Q: The target is the ParB N-terminal domain-containing protein from Streptomyces, and the binder is a nanobody. Residues are numbered sequentially along each chain.
Target sequence: MEHTLKIHPVADIFPMLTPDELLDLAESIKTEGQRKEIVLDTDGTILDGRNRLAACQIAGIEPRFTTYAAVTPHG
Starting nanobody: QVQLQESGGGLVQPGGSLRLSCAASGSISIDSLMGWYRQTPGNQRELVATITNSGGTNYADSLKGRFTISRENAENTVYLQMNSLKPEDTAIYYCKYLNLYSRRALSFYWGQGTQVTVSS

Modelled complex:
């Protein structure tokens, strides 16, 4: 079954790590824990932490999230 | 979009070996990662091993040395060689495909799982 998480363009501020760098990050999360939460907007789109999310998927670790309401165009 | 076909599970005695296979087909990304995870009842799936398209590997610490992940470059197929099997290796083993480089989405897929049972 496919699972898809959307990524906001603002995440482009930080480039995506190479696959080998993601493996290193995944190992760090396995041994040291996830230090910074992945940041979502109010609709669940990722604002920050796409590399940490990918690393959690590699490591088989449930990611930790926080919600940031920086944009409020909704009625 | 991506289909995963797993094979190679079964019943084996302690100390035995098995080789799992997972073939990926469909819309395969050039920057992808595949891997094996396992699950016992009442627990979350845990990492066994992953491999990138360039051959970089990552293993669960407790399994390194007994299990080896490899890939066949021409077929989008990964293998898990499991040696010196112990009863605690009994689990459902799942193949996972992770598309690392979709610019606006992160997508992943699970196989249906293959049962490995290590018992005398």
């Amino acid at each position: 079954m496919e699972h898809t998480l959307k990524i906001h363009p603002v995440a482009d501020i930080f480039p995506m790590l190479t696959p080998d760098e993601l493996l290193d990050l995944a190992e760090s999360i396995k041994t040291e824990g996830q230090r910074k939460e992945i940041v979502l907007d109010t609709d669940g789109t990722i604002l920050d932490g796409r590399n940490r999310l990918a690393a959690c998927q590699i490591a088989g670790i449930e990611p930790r999230f926080t919600t940031y309401a920086a944009v409020t165009p909704h009625g | 979009q991506v289909q995963l076909q797993e094979s190679g599970g079964g019943l084996v005695q302690p100390g035995g070996s098995l080789r799992l296979s997972c073939a990926a087909s469909g819309s395969i990304s050039i920057d992808s990662l595949m891997g094996w995870y396992r699950q016992t009842p009442g627990n979350q799936r845990e990492l066994v091993a992953t491999i990138t398209n360039s051959g970089g590997t990552n293993y669960a610490d407790s399994l390194k040395g007994r299990f080896t992940i490899s890939r066949e470059n021409a077929e989008n197929t990964v293998y898990l060689q499991m040696n010196s099997l112990k009863p605690e290796d009994t689990a459902i083993y799942y193949c996972k495909y992770l598309n690392l480089y979709s610019r606006r989405a992160l997508s992943f897929y699970w196989g249906q799982g293959t049962q490995v049972t290590v018992s005398s």
How does the starting design sit?

A: Mostly through CDR3, which runs along the target's first strand. Binder residues Arg104, Leu106, Phe108 and Trp110 pair backbone to backbone with the target's Ile7, Leu5, His3 and Met1. Arg104 also forms a salt bridge with the target's Asp12. Nearby, the binder's Tyr37 and Lys96 hydrogen-bond around the target's Gln57 and Ile58, while CDR1 and CDR2 lean on its helices. All of this, poses and outcomes alike, is computed from predicted structures and scored at the interface; nothing is measured.

Q: Explain what two mutations together, isoleucine in place of Leu98 and tyrosine in place of Arg104, do to the predicted binding.

A: They are predicted to enhance it, so this candidate becomes the current lead. Leu98 touches the target's Gln57; Ile98 reaches Ile58 as well. Tyr104 keeps the backbone pairing with the target's Ile7 and the contact with Pro9, but exchanges the salt bridge to Asp12 for a hydrogen bond. The wider apolar contact at 98 may help, though the pair can't be separated.

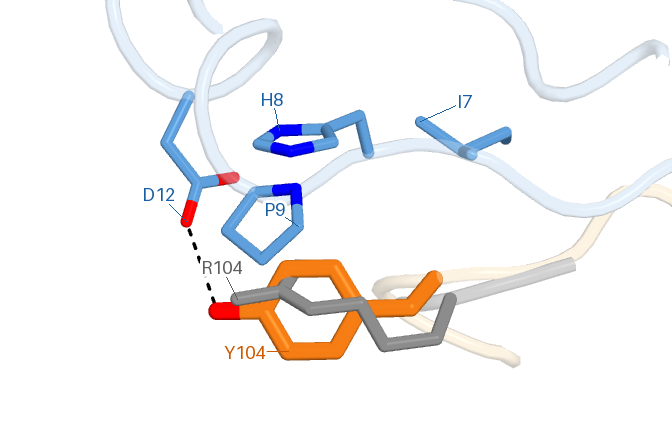
Tyrosine in place of Arg104, with the old side chain gray, the new one orange and the target's Ile7, Pro9 and Asp12 among the residues in blue. Dashes in these pictures mark polar contacts in a single prediction; the discussion ignores those that don't recur across predictions.

Q: Does alanine in place of Thr50 give better predicted affinity than the current lead has?

A: Yes, better affinity is predicted, and the mutation is kept. Thr50, in CDR2, rests against the target's Ile58, whereas Ala50 only grazes Ile58 and Leu23. Elsewhere, the binder's Asn58 gains a hydrogen bond to the target's Glu27. Perhaps losing a polar hydroxyl suits these apolar neighbors.

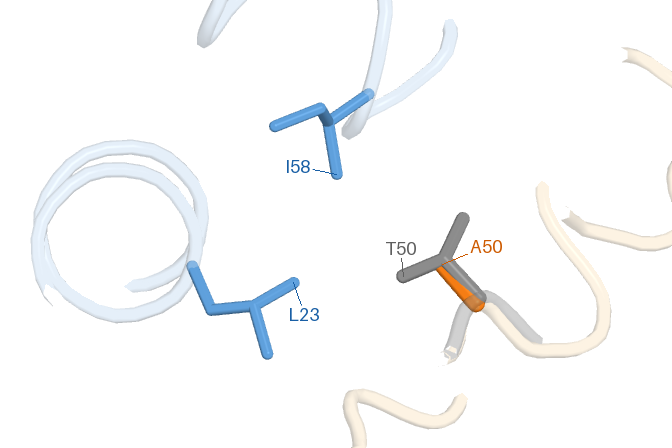
Alanine in place of Thr50, beside the target's Leu23 and Ile58.

Q: Does lysine in place of Thr52 strengthen the predicted binding?

A: No, the model expects weaker binding, and the current lead stands. Thr52 touches the target's Pro19 and Leu23 and hydrogen-bonds to Asp20. Lys52 makes a salt bridge with Asp20 but loses Leu23. The binder's Ser54 and Asn58 also lose their hydrogen bonds to Asp20 and Glu27. The new charge pairing apparently doesn't repay those losses.

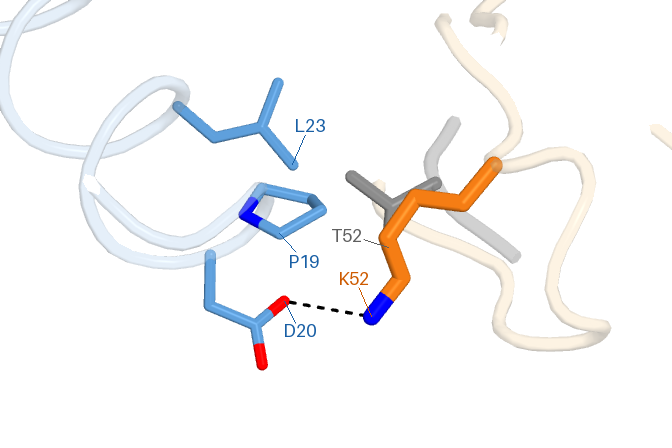
Lysine in place of Thr52, near the target's Pro19, Asp20 and Leu23.

Q: What happens to predicted affinity when tryptophan in place of Leu33 and valine in place of Thr52 are introduced together?

A: It falls, by prediction, so neither is carried forward. Trp33 keeps Leu33's contacts with the target's Leu23 and Ile58 and adds Pro19. Val52 keeps only Pro19, giving up Leu23 and the hydrogen bond to Asp20. Valine's side chain can't hydrogen-bond, which may matter here, but the tryptophan could share the blame.

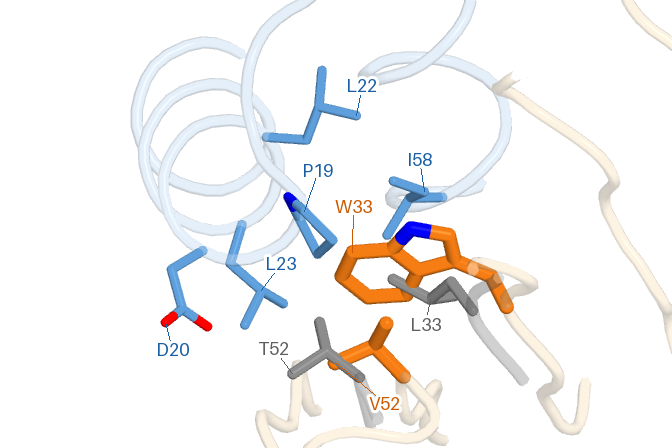
Tryptophan in place of Leu33 and valine in place of Thr52, near the target's Pro19, Asp20, Leu23 and Ile58.

Q: For the candidate with phenylalanine in place of Leu33 and asparagine in place of Lys96, what is the direction of any predicted change in binding?

A: Sharply downward; the current lead stays. Phe33 gains contact with the target's Pro19 and Leu22. Lys96, however, hydrogen-bonds to both the side chain and backbone of the target's Gln57, and Asn96 merely brushes that residue. The binder's Tyr37 also loses its contacts with Ile58. Asparagine's shorter side chain may fall short, though the mutations were modelled only as a pair.

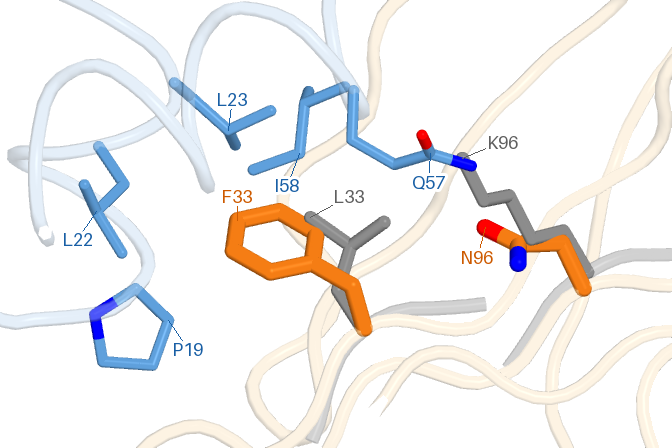
Phenylalanine in place of Leu33 and asparagine in place of Lys96, near the target's Pro19, Leu22, Gln57 and Ile58.

Q: Explain what aspartate in place of Gly56 and glutamate in place of Lys96 do together to the predicted binding.

A: They are predicted to impair it severely, and both are dropped. In the current lead, Gly56 lies close to the target's Asp20 and Leu23, while Lys96 hydrogen-bonds to Gln57. With the mutations, the model settles on no trustworthy placement, so there are no new contacts to read. Added negative charge near Asp20 may be part of the problem.

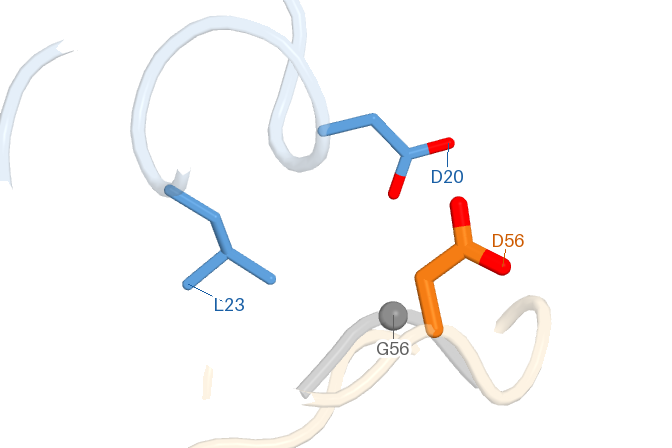
Aspartate in place of Gly56, near the target's Asp20 and Leu23.

Q: Does the candidate with arginine in place of Tyr104 and tryptophan in place of Phe108 have better predicted affinity than the current lead?

A: Yes, better affinity is predicted, and both are adopted. Arg104 is the starting residue returning, and with it the salt bridge to the target's Asp12. Trp108 keeps Phe108's backbone pairing with His3 and its contact with Gln57, and also reaches Leu5. The larger aromatic surface may help. As position 104 has changed in both directions within improved pairs, its own effect is unresolved.

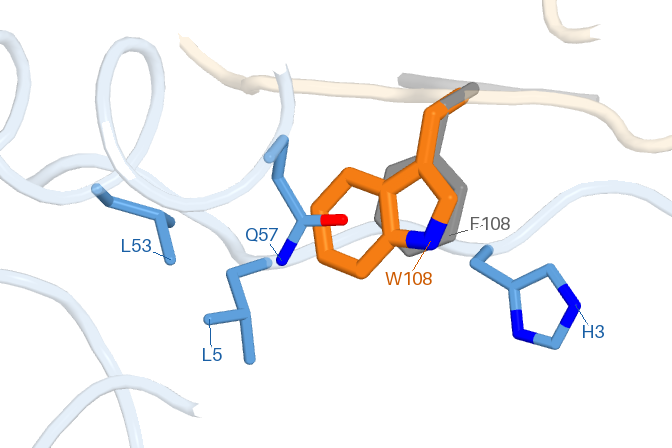
Tryptophan in place of Phe108, near the target's His3, Leu5 and Gln57.

Q: Do asparagine in place of Ser32 and threonine in place of Ser107 together strengthen the predicted binding?

A: Yes, stronger binding is predicted, and the pair joins the current lead. Neither Ser32 nor Asn32 holds a lasting contact with the target. Ser107 only skims the target's His3 and Thr4, while Thr107 rests on Glu2 and hydrogen-bonds to Thr4. Threonine's extra methyl group may add useful contact, but position 32 isn't excluded as a contributor.

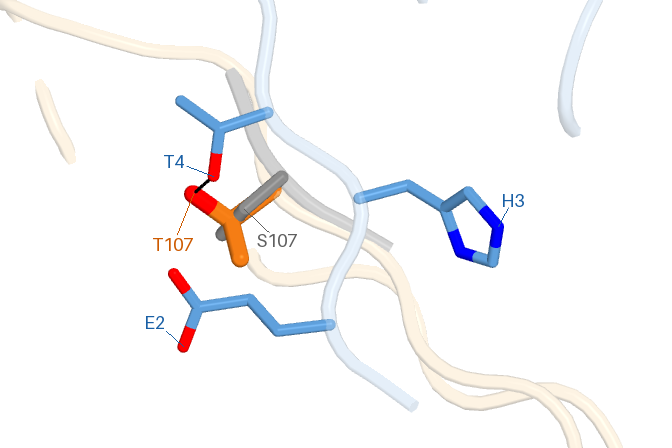
Threonine in place of Ser107, near the target's Glu2, His3 and Thr4.

Q: What happens to predicted affinity when leucine in place of Asn58 is introduced?

A: It rises, according to the model, and the mutation is kept. Asn58 hydrogen-bonds to the target's Glu27 and Lys30. Leu58 gives those up and lies against Ala26, Glu27 and Lys30 instead. Its neighbor Tyr59 also loses a backbone hydrogen bond to Lys30. Apolar contact, including with the carbon chains of Glu27 and Lys30, seems worth more here than the polar bonds.

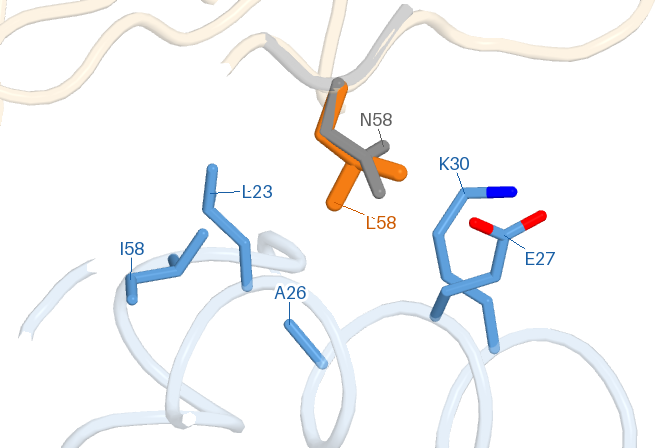
Leucine in place of Asn58, near the target's Ala26, Glu27 and Lys30.

Q: For tryptophan in place of Arg103, what is the direction of any predicted change in binding?

A: Downward, so the current lead is unchanged. Arg103 forms a salt bridge with the target's Asp12, touches Met16 and hydrogen-bonds to Arg50 through its backbone. Trp103 has no lasting contact with the target. The binder's Tyr101 picks up Met16 and Leu17, evidently without making up the loss. Tryptophan carries no charge to offer Asp12.

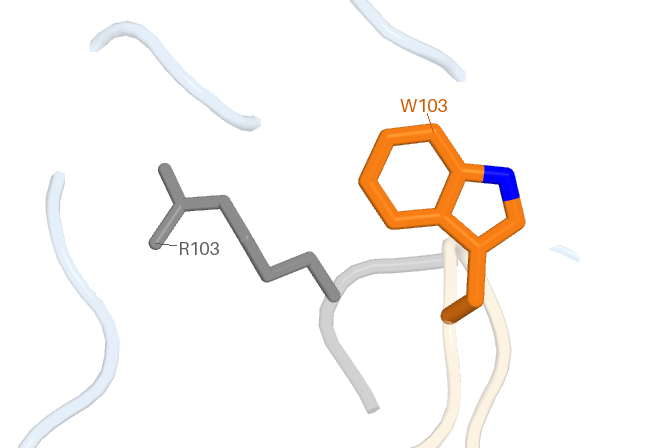
Tryptophan in place of Arg103, with the old binder laid onto the new pose and no target residue close enough to be drawn.

Q: Explain what glycine in place of Arg104 and phenylalanine in place of Tyr109 do together to the predicted binding.

A: They are predicted to impair it greatly, and neither is kept. Gly104 retains the backbone pairing with the target's Ile7 but loses Pro9 and the salt bridge to Asp12. Phe109 still covers Glu2 but can't hydrogen-bond to it. Arg103 of the binder lets go of Asp12 too. Lost charge pairing is a likely factor, though the shares of the two mutations are unknown.

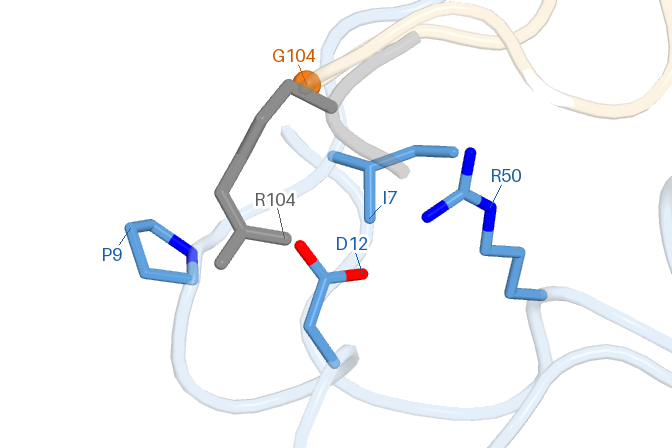
Glycine in place of Arg104, near the target's Ile7, Pro9, Asp12 and Arg50.

Q: Does the candidate with lysine in place of Asp31 and alanine in place of Ser102 have better predicted affinity than the current lead?

A: No, about equal affinity is predicted, so the current lead stays as it is. Both Asp31 and Lys31 rest against the target's Pro19, and both Ser102 and Ala102 just graze Met16. With the contacts preserved, little change is unsurprising.

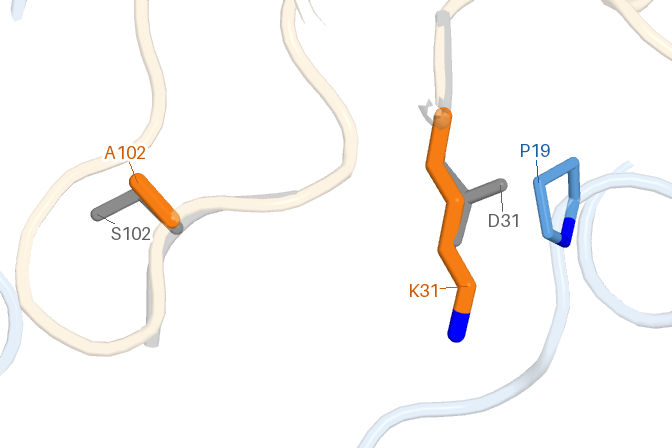
Lysine in place of Asp31 and alanine in place of Ser102, near the target's Pro19.

Q: Do isoleucine in place of Leu33 and glycine in place of Leu100 together strengthen the predicted binding?

A: No, weaker binding is predicted, and both are set aside. Ile33 holds the target's Ile58 and adds Pro19 and Leu22. Leu100 sits against Pro19 and Leu22, but Gly100 manages only a light touch on Met16. Glycine has no side chain to fill that apolar spot, a plausible reason, though not an isolated one.

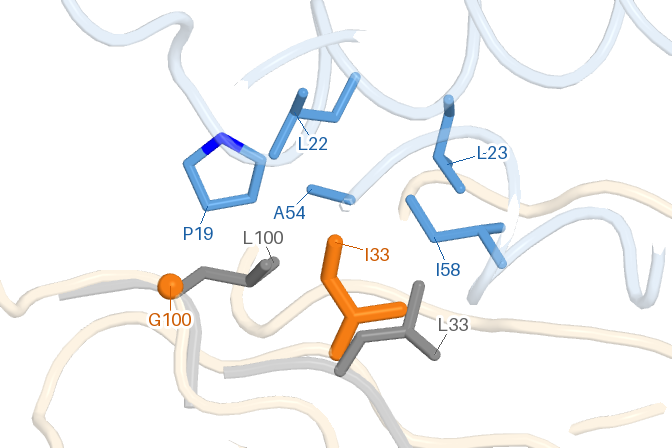
Isoleucine in place of Leu33 and glycine in place of Leu100, near the target's Pro19, Leu22 and Ile58.

Q: What happens to predicted affinity when glycine in place of Asp31 and lysine in place of Leu100 are introduced together?

A: It falls steeply in the model, and the current lead holds. Gly31 all but loses the target's Pro19. Lys100 trades Pro19 and Leu22 for Met16, and the binder's Arg103 loses its salt bridge to Asp12. A charged side chain may suit this apolar patch poorly, but the two mutations can't be told apart.

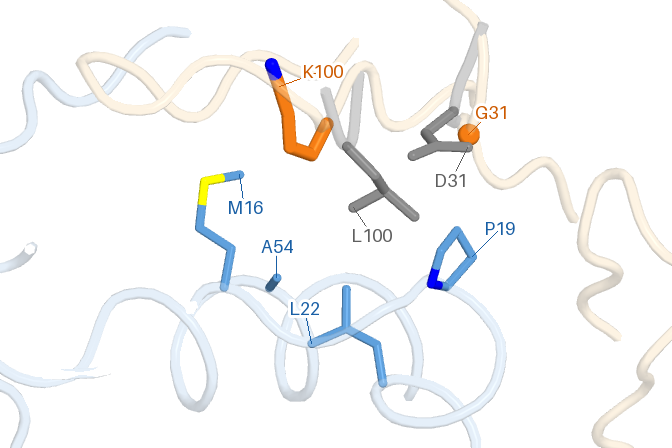
Lysine in place of Leu100 and glycine in place of Asp31, near the target's Met16, Pro19 and Leu22.

Q: For phenylalanine in place of Thr107, what is the direction of any predicted change in binding?

A: Downward, so Thr107 remains. Phe107 covers the target's Glu2 and Thr4 but loses the hydrogen bond to Thr4. The binder's Leu106 gains a backbone hydrogen bond to Thr4, yet the prediction is still worse. Bulk seems a poor substitute for threonine's small, partly polar side chain.

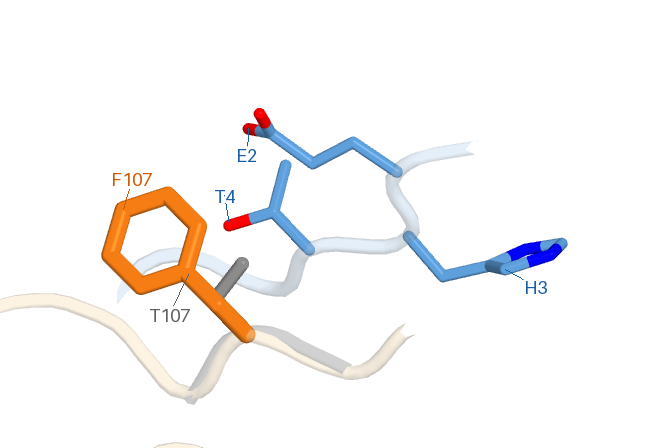
Phenylalanine in place of Thr107, near the target's Glu2, His3 and Thr4.

Q: Explain what glycine in place of Tyr109 does to the predicted binding.

A: It is predicted to impair binding badly, and the mutation is rejected. Tyr109 lies over the target's Glu2 and hydrogen-bonds to it. Gly109 has only faint contact with Glu2 and Met1. This mutation stands alone, so the loss can be put down to removing the tyrosine side chain.

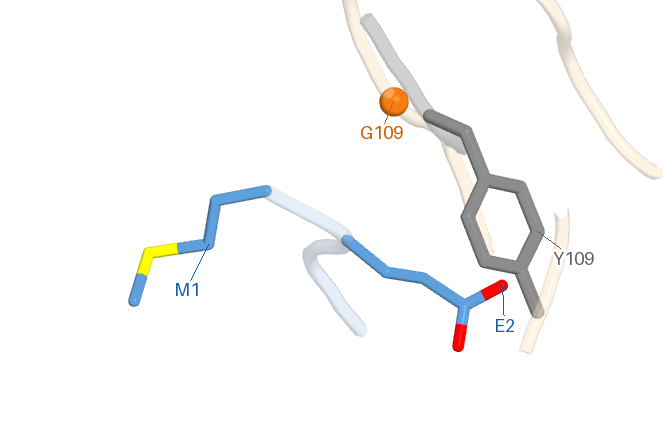
Glycine in place of Tyr109, near the target's Met1 and Glu2.

Q: Does lysine in place of Leu106 give better predicted affinity than the current lead has?

A: No, far poorer affinity is predicted, and Leu106 stays. Leu106 pairs with the backbone of the target's Leu5 and nestles against Leu53 and Ala54. Lys106 loses all of that and rests on His3 instead. The binder's Thr52 and Ser54 also lose their hydrogen bonds to Asp20. A charged side chain is a poor match for Leu53 and Ala54.

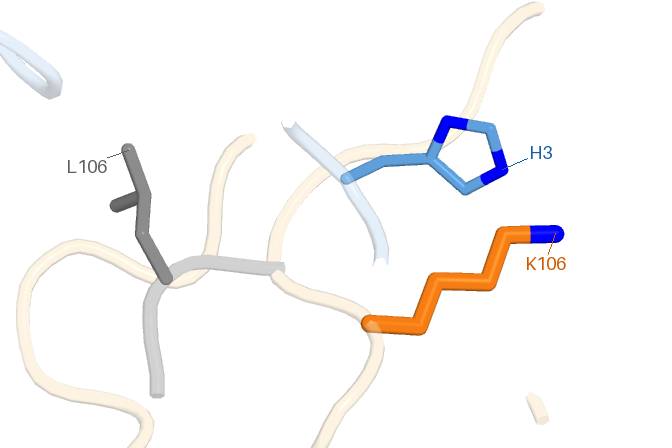
Lysine in place of Leu106, with the old binder laid onto the new pose, near the target's His3.

Q: Which design is the overall best, and how does it differ from the start?

A: It is the lead established by leucine in place of Asn58, predicted to be far better than the start. It carries Asn32, Ala50, Leu58, Ile98, Thr107 and Trp108, with Arg104 as in the starting design.
Final nanobody: QVQLQESGGGLVQPGGSLRLSCAASGSISIDNLMGWYRQTPGNQRELVAAITNSGGTLYADSLKGRFTISRENAENTVYLQMNSLKPEDTAIYYCKYINLYSRRALTWYWGQGTQVTVSS

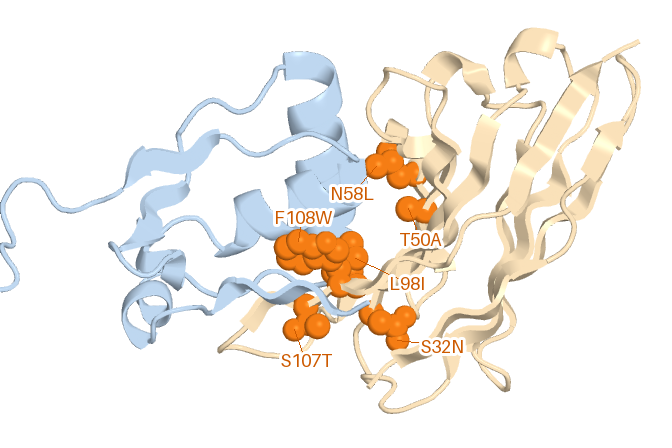
The whole final complex, with the target pale blue, the binder pale orange and the side chains that differ from the start shown as orange spheres.

Q: So what does this target want from a binder?

A: The predictions favor a CDR3 that pairs with the target's first strand. Position 106 needs an apolar side chain for Leu53 and Ala54, not a charged one. Position 109 needs tyrosine over Glu2, not glycine. At 107, small threonine is favored over bulky phenylalanine, and at 108 a broad aromatic looks good, though tryptophan arrived with another mutation.

Arginine at 103 is favored for Asp12. At 104, arginine and tyrosine both appear in improved candidates, while glycine appears in a much poorer pair. Lysine at 96 looks valuable beside Gln57, and leucine at 100 beside Pro19 and Leu22, but their replacements were only modelled in pairs.

In CDR2, the predictions favor alanine at 50, leucine at 58 and threonine at 52, where lysine does worse even with a salt bridge to Asp20. Leucine at 33 is the safe choice, since every replacement came in a poorer pair. Above all, avoid trading a well-fitted side chain for charge or bulk just because it promises a new contact.